# Substitutions in a minibinder against an RCK C-terminal domain-containing protein

An arginine set among hydrophobic side chains on one helix distinguished the binding site on the target, an RCK C-terminal domain-containing protein. The binder was a helical miniprotein of 67 residues. All structures and binding effects described here were computed, not measured.

Target sequence: MDAEQFAARGSRTPAKREPAGAALRRDDERMDVTEVLLPGVGLRYEFTTTDGQRIGVVARRRGDFEFVTYPGDDPDETRVLFRLSAEEADAVTEILGAPRIAERFADLTREVPGLNAGQVEVTAGSPFDGRTLGETRARTRTGASIVAIVRGEDVIASPGPSQTLQAGDILVVIGTQQGITGVERILAG

Starting binder sequence: MSLEDFSREELIQELAILVLVGLIKGFRMPEPIRRLQSAAEIKALDNETLREKIRQAREIFEQKGFF

Structure prediction before any mutation:
Amino acid sequence: MDAEQFAARGSRTPAKREPAGAALRRDDERMDVTEVLLPGVGLRYEFTTTDGQRIGVVARRRGDFEFVTYPGDDPDETRVLFRLSAEEADAVTEILGAPRIAERFADLTREVPGLNAGQVEVTAGSPFDGRTLGETRARTRTGASIVAIVRGEDVIASPGPSQTLQAGDILVVIGTQQGITGVERILAG
Amino acid sequence: MSLEDFSREELIQELAILVLVGLIKGFRMPEPIRRLQSAAEIKALDNETLREKIRQAREIFEQKGFF
């Protein structure tokens, strides 16, 4: 099973946080996302594409989305491009996220020596059988991170720290080889 | 092991892991870290900047309960 396929599950909330200080590198393609509260409706996220298109994404309180553009100079004048139900938005998130994560994974594993993906089984008798992912403290102890669990025919993508582990689970791990081996040792007790 | 004891290769590896895993898990990293779009950009950072960004990213992981 290809680790790149496990990375697609993300629900991203765009956040416009307070900008950090001065930018350290010039990259003319940097994009900022602005958030605007629409009382009674939801939040509108605004950005300009590299092709110069001004786009608004309205996250409605019901969980659906409305994509708009700005045909004139008036920021209050919008034109609806299309809408997505919550389910459709989840699908688009997976579609957009999978290729980007795959490209970043391929680039980093090719260009950063020693960076690997590996698989570690939770063996029968493991002290972590029936315990949570967070109880392993794998990242702090090894530097490696568990990004998916293969359980039989199912894949648990991006498991959280409360996710329970079971004997027979195959953990997909990103780290150095030493780190991945460290995860293996932790799980074997 | 303190980040001051990491070799340059270890610093690059650590930041790359945090960036990649943060993206996979959907963590919202600080904008300077989000701007690192390639291995080449990570490799271009000096060691002190690498350490600074690693510390920032580790704080996010801890806030999300990943230790």

The arginine was target R104. Binder helix 1 lay against its hydrophobic neighbours I101, F105 and L108 and against strand residues S145, V147 and I174, while the binder's C-terminal tail reached a second target arginine, R139. Each step applied substitutions to the best design so far, initially the starting binder.

## 1. L20Y/P32I

L20Y/P32I left the predicted hold on the target far looser than that of the starting design. Binder L20, in helix 1, had nestled against target F105, L108 and I174. Tyrosine also reached I101 and R104, but the binder shifted and A16 lost target V112, suggesting that the ring was too bulky. Position 32, in helix 2, made no lasting contact either way.

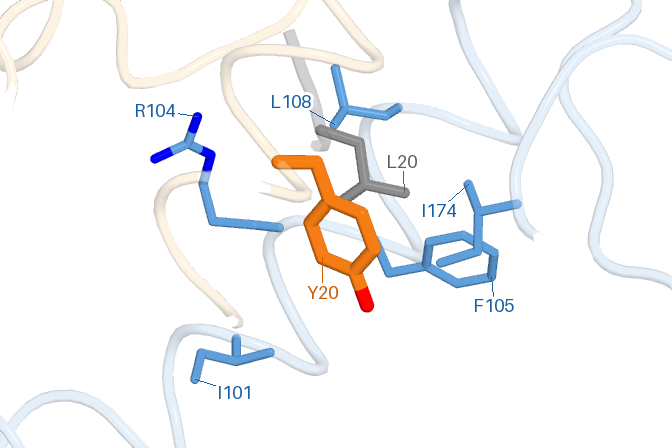
L20Y beside target I101, R104, F105, L108 and I174, with the old side chain gray, the new one orange and target residues blue, as in all close-ups. In every panel, a dashed line is a polar contact in that particular model; only those that persist from model to model count as bonds in the text.

## 2. A39R/F67T

A39R/F67T was predicted to bind far more weakly than the starting design, and no reliable complex emerged. Binder A39, in helix 3, had sat against target L108 and E111, where a long arginine may not have fitted. Threonine removed the terminal ring that had rested on target R137. Either change could have been responsible.

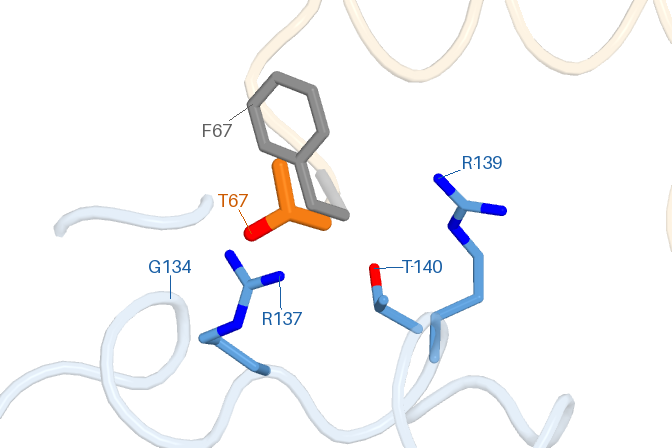
F67T near target G134, R137, R139 and T140.

## 3. Q13M/V19I/F27D

According to the prediction, Q13M/V19I/F27D bound far worse than the starting design. Binder Q13, in helix 1, had hydrogen-bonded to the backbone of target P113. Methionine lay along target V112, G114, L115 and T176, but its side chain could not replace that bond, and the binder moved. Binder I19 only grazed the target, and loop position 27 had no stable partner.

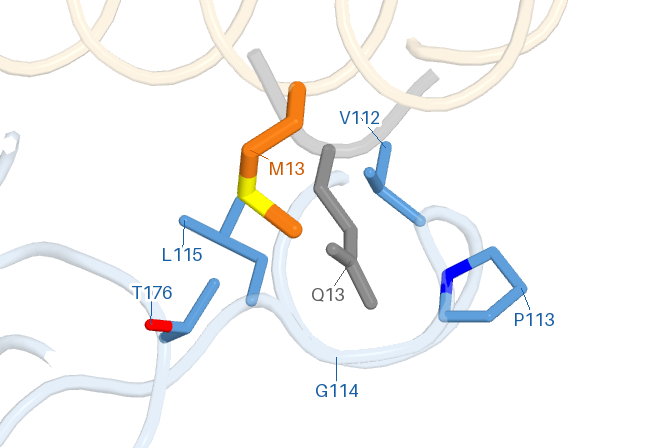
Q13M beside target V112 to L115 and T176.

## 4. I17N/Q37W

I17N/Q37W was predicted to reduce affinity greatly. Binder I17, in helix 1, had covered target L115 and G175; asparagine kept L115 and hydrogen-bonded to the G143 backbone. In a binder loop, W37 retained the backbone bond to target R104 and added side-chain contact. The binder nevertheless shifted, and L23 lost target I101, so the new contacts apparently did not offset the disturbance.

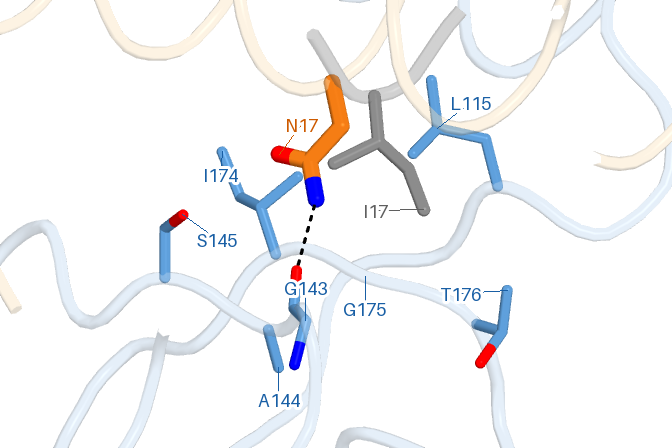
I17N near target L115, G143 and G175.

## 5. V19E/K25Q/R35E

Given V19E/K25Q/R35E, the binder was expected to bind about as well as the starting design, which was retained. Binder E19 formed a salt bridge with target R104, and E35 removed a positive charge close to target R30. However, Q25 gave up the lysine's hydrogen bonds to the backbone of target I146 and P159, resting on S158 instead. Gains and losses may have cancelled.

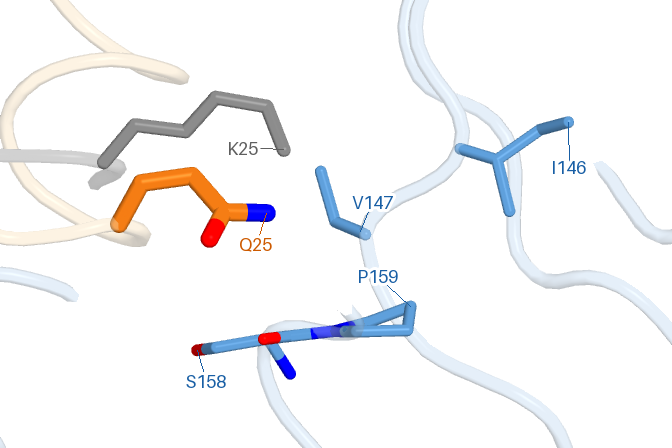
K25Q beside target I146, V147, S158 and P159.

## 6. F66H/F67P

F66H/F67P tightened the predicted hold relative to the starting design. In the binder's tail, both phenylalanines had made backbone hydrogen bonds to target R139, with F66 against G160 and P161, and F67 against R137. Afterwards, H66 only brushed the region around R139, and P67 lay on target L133. Proline may have stiffened the tail, but the contacts did not readily explain the gain. This variant became the best design so far.

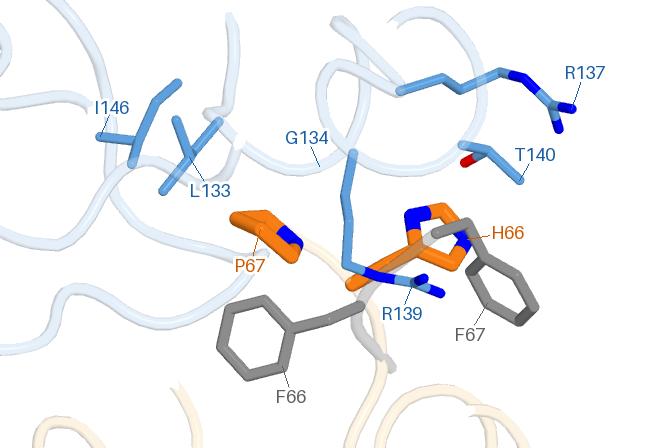
F66H/F67P near target L133, R137 and R139, with the old binder superimposed on the new pose.

## 7. K25F/E41D/E62D

K25F/E41D/E62D was modelled as binding more tightly than the best design so far, and replaced it. At binder position 25, in helix 1, phenylalanine traded the lysine's hydrogen bonds for contact with target V147, S158 and P159, a largely nonpolar patch suited to a ring. Binder D41 (helix 3) and D62 (helix 4) formed salt bridges with target R30 and R139, respectively, which the longer glutamates had not. Any of the three could have contributed.

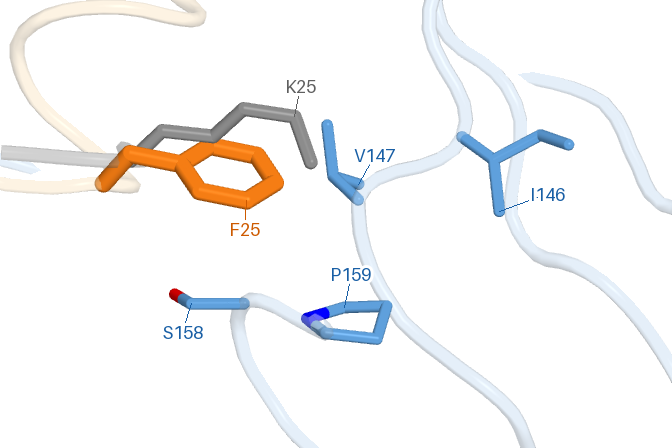
K25F beside target I146, V147, S158 and P159.

## 8. I24L/P32I/D62E

The I24L/P32I/D62E variant was predicted to bind worse than the step 7 design. Binder L24, in helix 1, kept the isoleucine's contacts with target V147 and S158 and added F105, while position 32 remained without a partner. Restoring glutamate at 62 broke the salt bridge with target R139, and binder Q37 lost target R104. The shorter acid may have been better placed to meet R139.

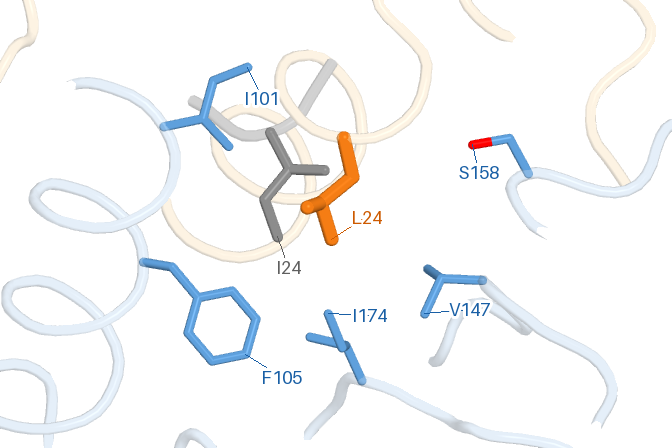
I24L among target I101, F105, V147, S158 and I174.

## 9. L20Y/F25L/A39E

L20Y/F25L/A39E was computed to be strongly affinity-reducing, with no dependable binding arrangement. Tyrosine again replaced the binder leucine facing target F105 and L108, and L25 removed the ring from target V147 and P159. Binder E39 put an acid where alanine had adjoined target D107 and E111. Both crowding and charge repulsion were plausible.

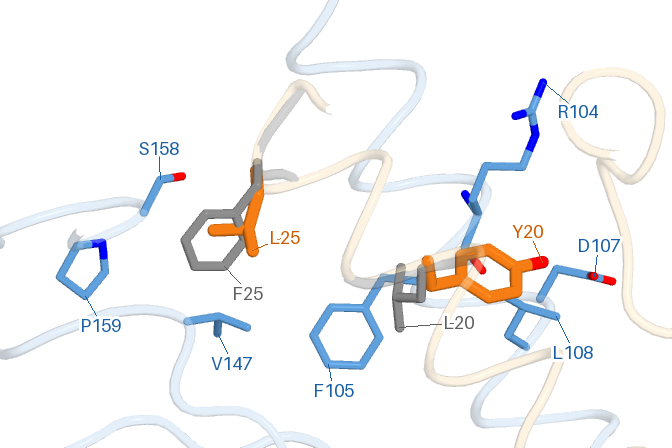
L20Y and F25L near target F105, L108, V147 and P159, with the variant superimposed on the earlier pose.

## 10. Q13A/D62N

With Q13A/D62N, the binder was expected to bind worse than the best design so far. Binder A13 touched target G114 but lost the glutamine's bond to P113 and its contact with T176. Binder N62 still hydrogen-bonded to target R139, though without the charge needed for a salt bridge. Both substitutions thus removed a specific polar interaction.

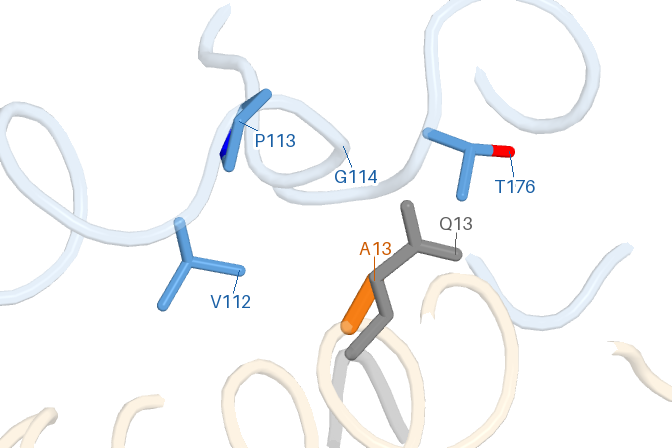
Q13A near target V112, P113, G114 and T176.

## 11. E31K/F61L

E31K/F61L left the predicted hold much as it was, and was not adopted. In binder helix 2, K31 removed an acid near target D32 but made only glancing contact with target E35. In helix 4, L61 leaned on target R139 as phenylalanine had, suggesting that a ring was not essential there. Binder V21 lost its strand contacts, which may have masked a benefit.

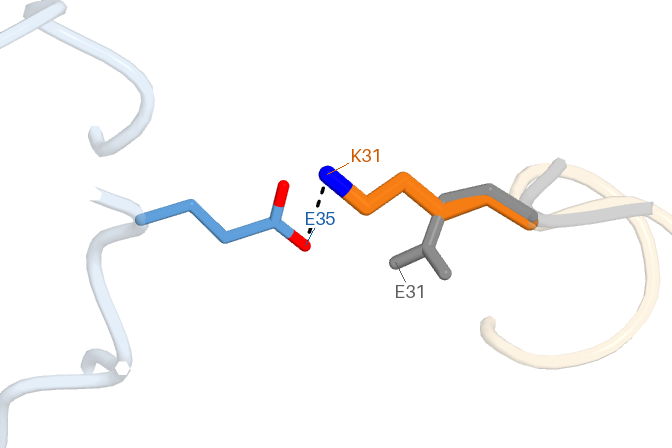
E31K near target E35, with the old binder superimposed on the new pose.

## 12. F25K/D41S/H66M

F25K/D41S/H66M was computed to bind more weakly than the best design so far. Binder K25 recovered its bonds to the backbone of target I146 and P159, at the cost of the ring's nonpolar contact. Binder S41 lost the salt bridge with target R30, and M66 lay against target G160 and P161 instead of R139 and S145. The result was consistent with step 7, without isolating a cause.

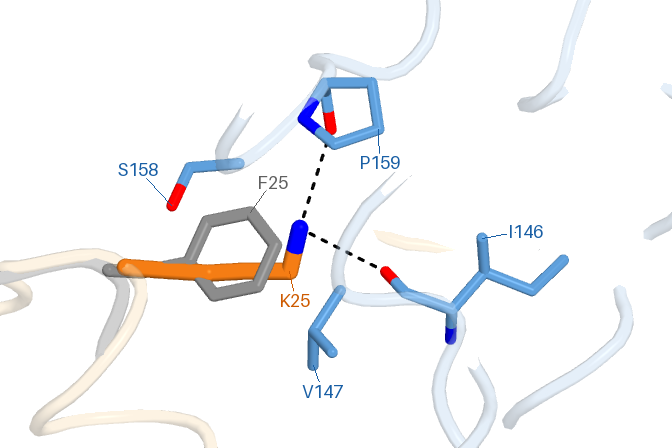
F25K beside target I146, V147, S158 and P159.

## 13. R28K/E31Q/K43M

According to the prediction, R28K/E31Q/K43M bound about as well as the step 7 design, which was kept. Binder K28, in a loop, scarcely reached target E35, and Q31 removed the acid near target D32 without gaining a partner. In helix 3, M43 lost the lysine's hydrogen bond to the target E111 backbone. These interactions appeared peripheral.

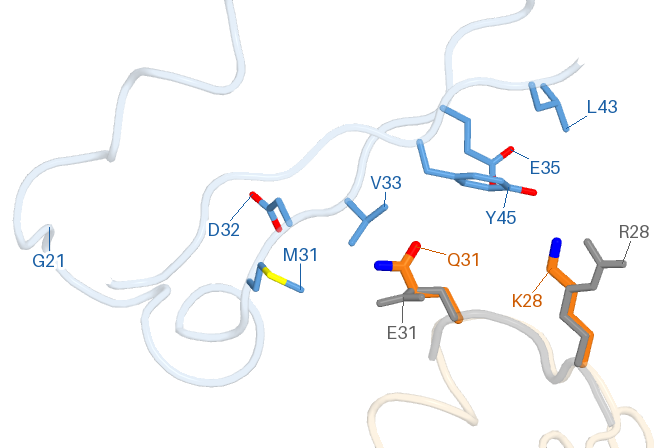
R28K and E31Q near target D32 and E35.

## 14. E9Y/Q37Y

E9Y/Q37Y was predicted to lower affinity sharply. Binder Y9, in helix 1, rested on target P113 and hydrogen-bonded to its backbone, where glutamate had made little contact. Binder Y37 lay against target R100 and R104 but lost the glutamine's hydrogen bond to R30. As in step 4, an aromatic residue at 37 coincided with binder L23 leaving target I101, hinting that bulk there displaced helix 1.

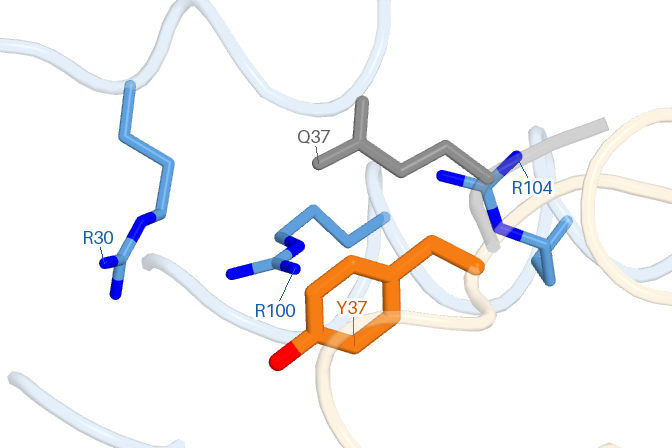
Q37Y near target R30, R100 and R104.

## 15. I12M/P32I/I42F

Given I12M/P32I/I42F, the binder was expected to bind far worse than the best design so far. Binder M12, in helix 1, kept the contact with target V112, and F42, in helix 3, pressed on target L108, which isoleucine had only skimmed. Meanwhile, binder A16 lost V112 and L20 lost target I174. The ring may have wedged the partners apart, or P32I, still without contact, may have altered the binder's shape.

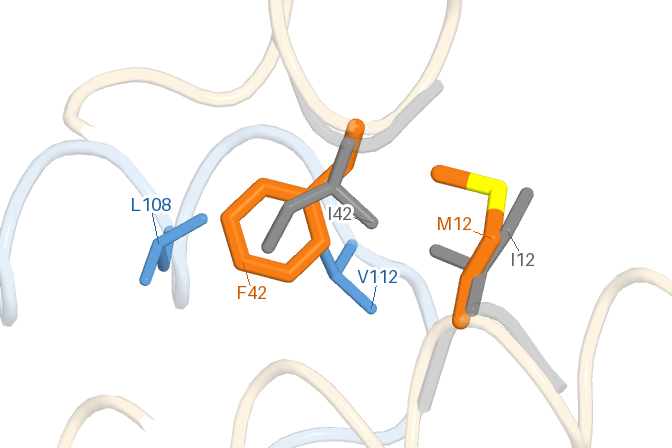
I12M and I42F beside target V112 and L108.

## 16. L20Q/L23D

L20Q/L23D tightened the predicted hold, and became the best design so far. Binder Q20 kept the leucine's contacts with target F105 and L108, lost I174, and hydrogen-bonded to T109 and the F105 backbone. Glutamine apparently found polar partners in this hydrophobic patch without the bulk of tyrosine. One helical turn away, D23 stayed against target I101 and turned the leucine's contact with R104 into a salt bridge. The two contributions were not separated.

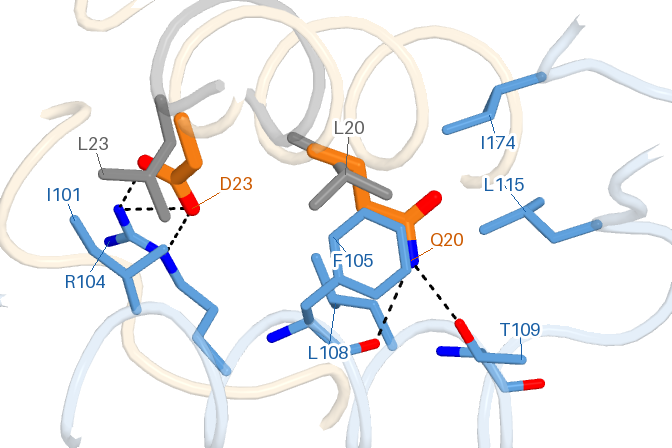
L20Q and L23D beside target I101, R104, F105, L108 and T109.

## 17. V21A/F25A

V21A/F25A was predicted to bind more weakly than the step 16 design. In binder helix 1, V21 had covered target S145, V147 and I174, and F25 had covered V147, S158 and P159. Both alanines made only faint contact and neither reached V147, so the loss of nonpolar surface was the likely cause.

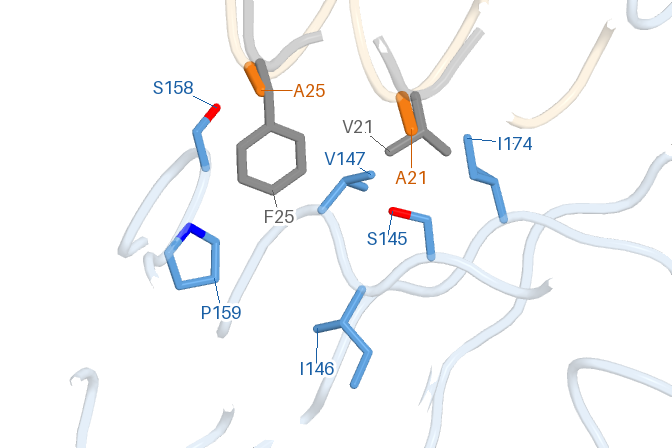
V21A and F25A near target S145, V147, S158, P159 and I174.

## 18. Q13F/L36G

The Q13F/L36G variant was predicted to bind far worse than the best design so far, and could not be placed reliably on the target. Phenylalanine removed the binder side chain that had bonded to target P113. Glycine may also have loosened the binder loop in which L36 had made a backbone bond to target R104.

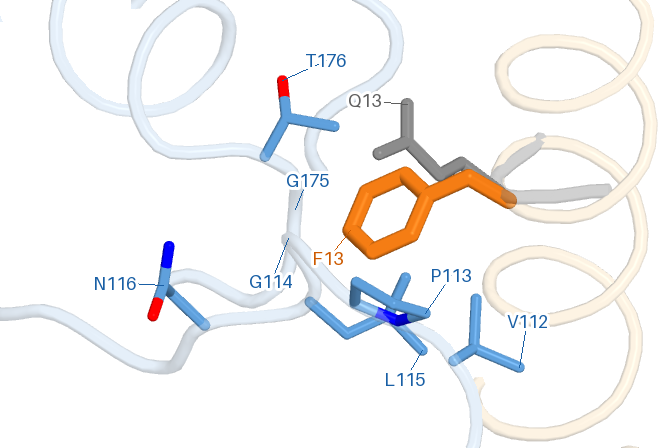
Q13F near target P113, L115 and T176, with the variant superimposed on the earlier pose.

## The final design and what the target favored

The best design overall came from step 16 and carried L20Q/L23D/K25F/E41D/E62D/F66H/F67P. It was predicted to bind far better than the starting design, with a confidently modelled interface.

Final binder sequence: MSLEDFSREELIQELAILVQVGDIFGFRMPEPIRRLQSAADIKALDNETLREKIRQAREIFDQKGHP

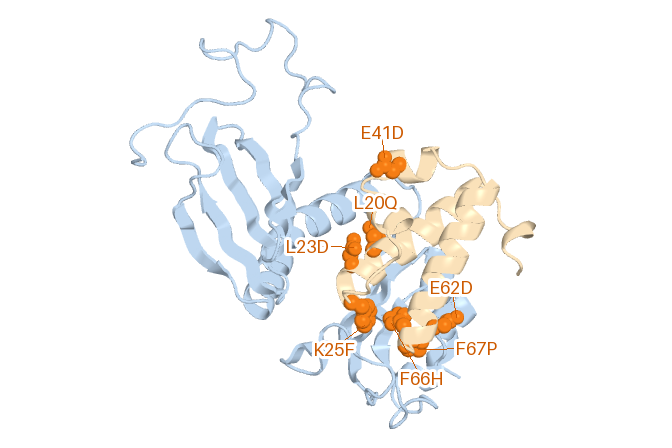
The final complex, with the target pale blue, the binder pale orange and side chains that differ from the start as orange spheres.

Because substitutions were always combined, preferences at single positions remained inferences. The predictions favored an interface carried by binder helix 1, with nonpolar I12, A16 and I17 against target V112 and L115, and V21, I24 and F25 around target V147. Within that face they favored glutamine at 13, bonded to target P113, and at 20, bonded to target F105 and T109. Aspartates at binder 23 and 62 paired with target R104 and R139, and the H66 and P67 tail lay against R139. Aspartate at 41 was also retained, although its bridge to target R30 was not evident in the final complex.

The predictions disfavored variants with aromatic residues at binder 20, 37 or 42, long charged side chains at 39, alanines at 21 and 25, or any tested replacement of Q13 or P32. Added contacts often accompanied weaker predicted binding when helix 1 lost contacts elsewhere. Overall, the predictions favored side chains sized to keep that helix seated, with hydrogen-bonding groups and short acids where the target offered partners.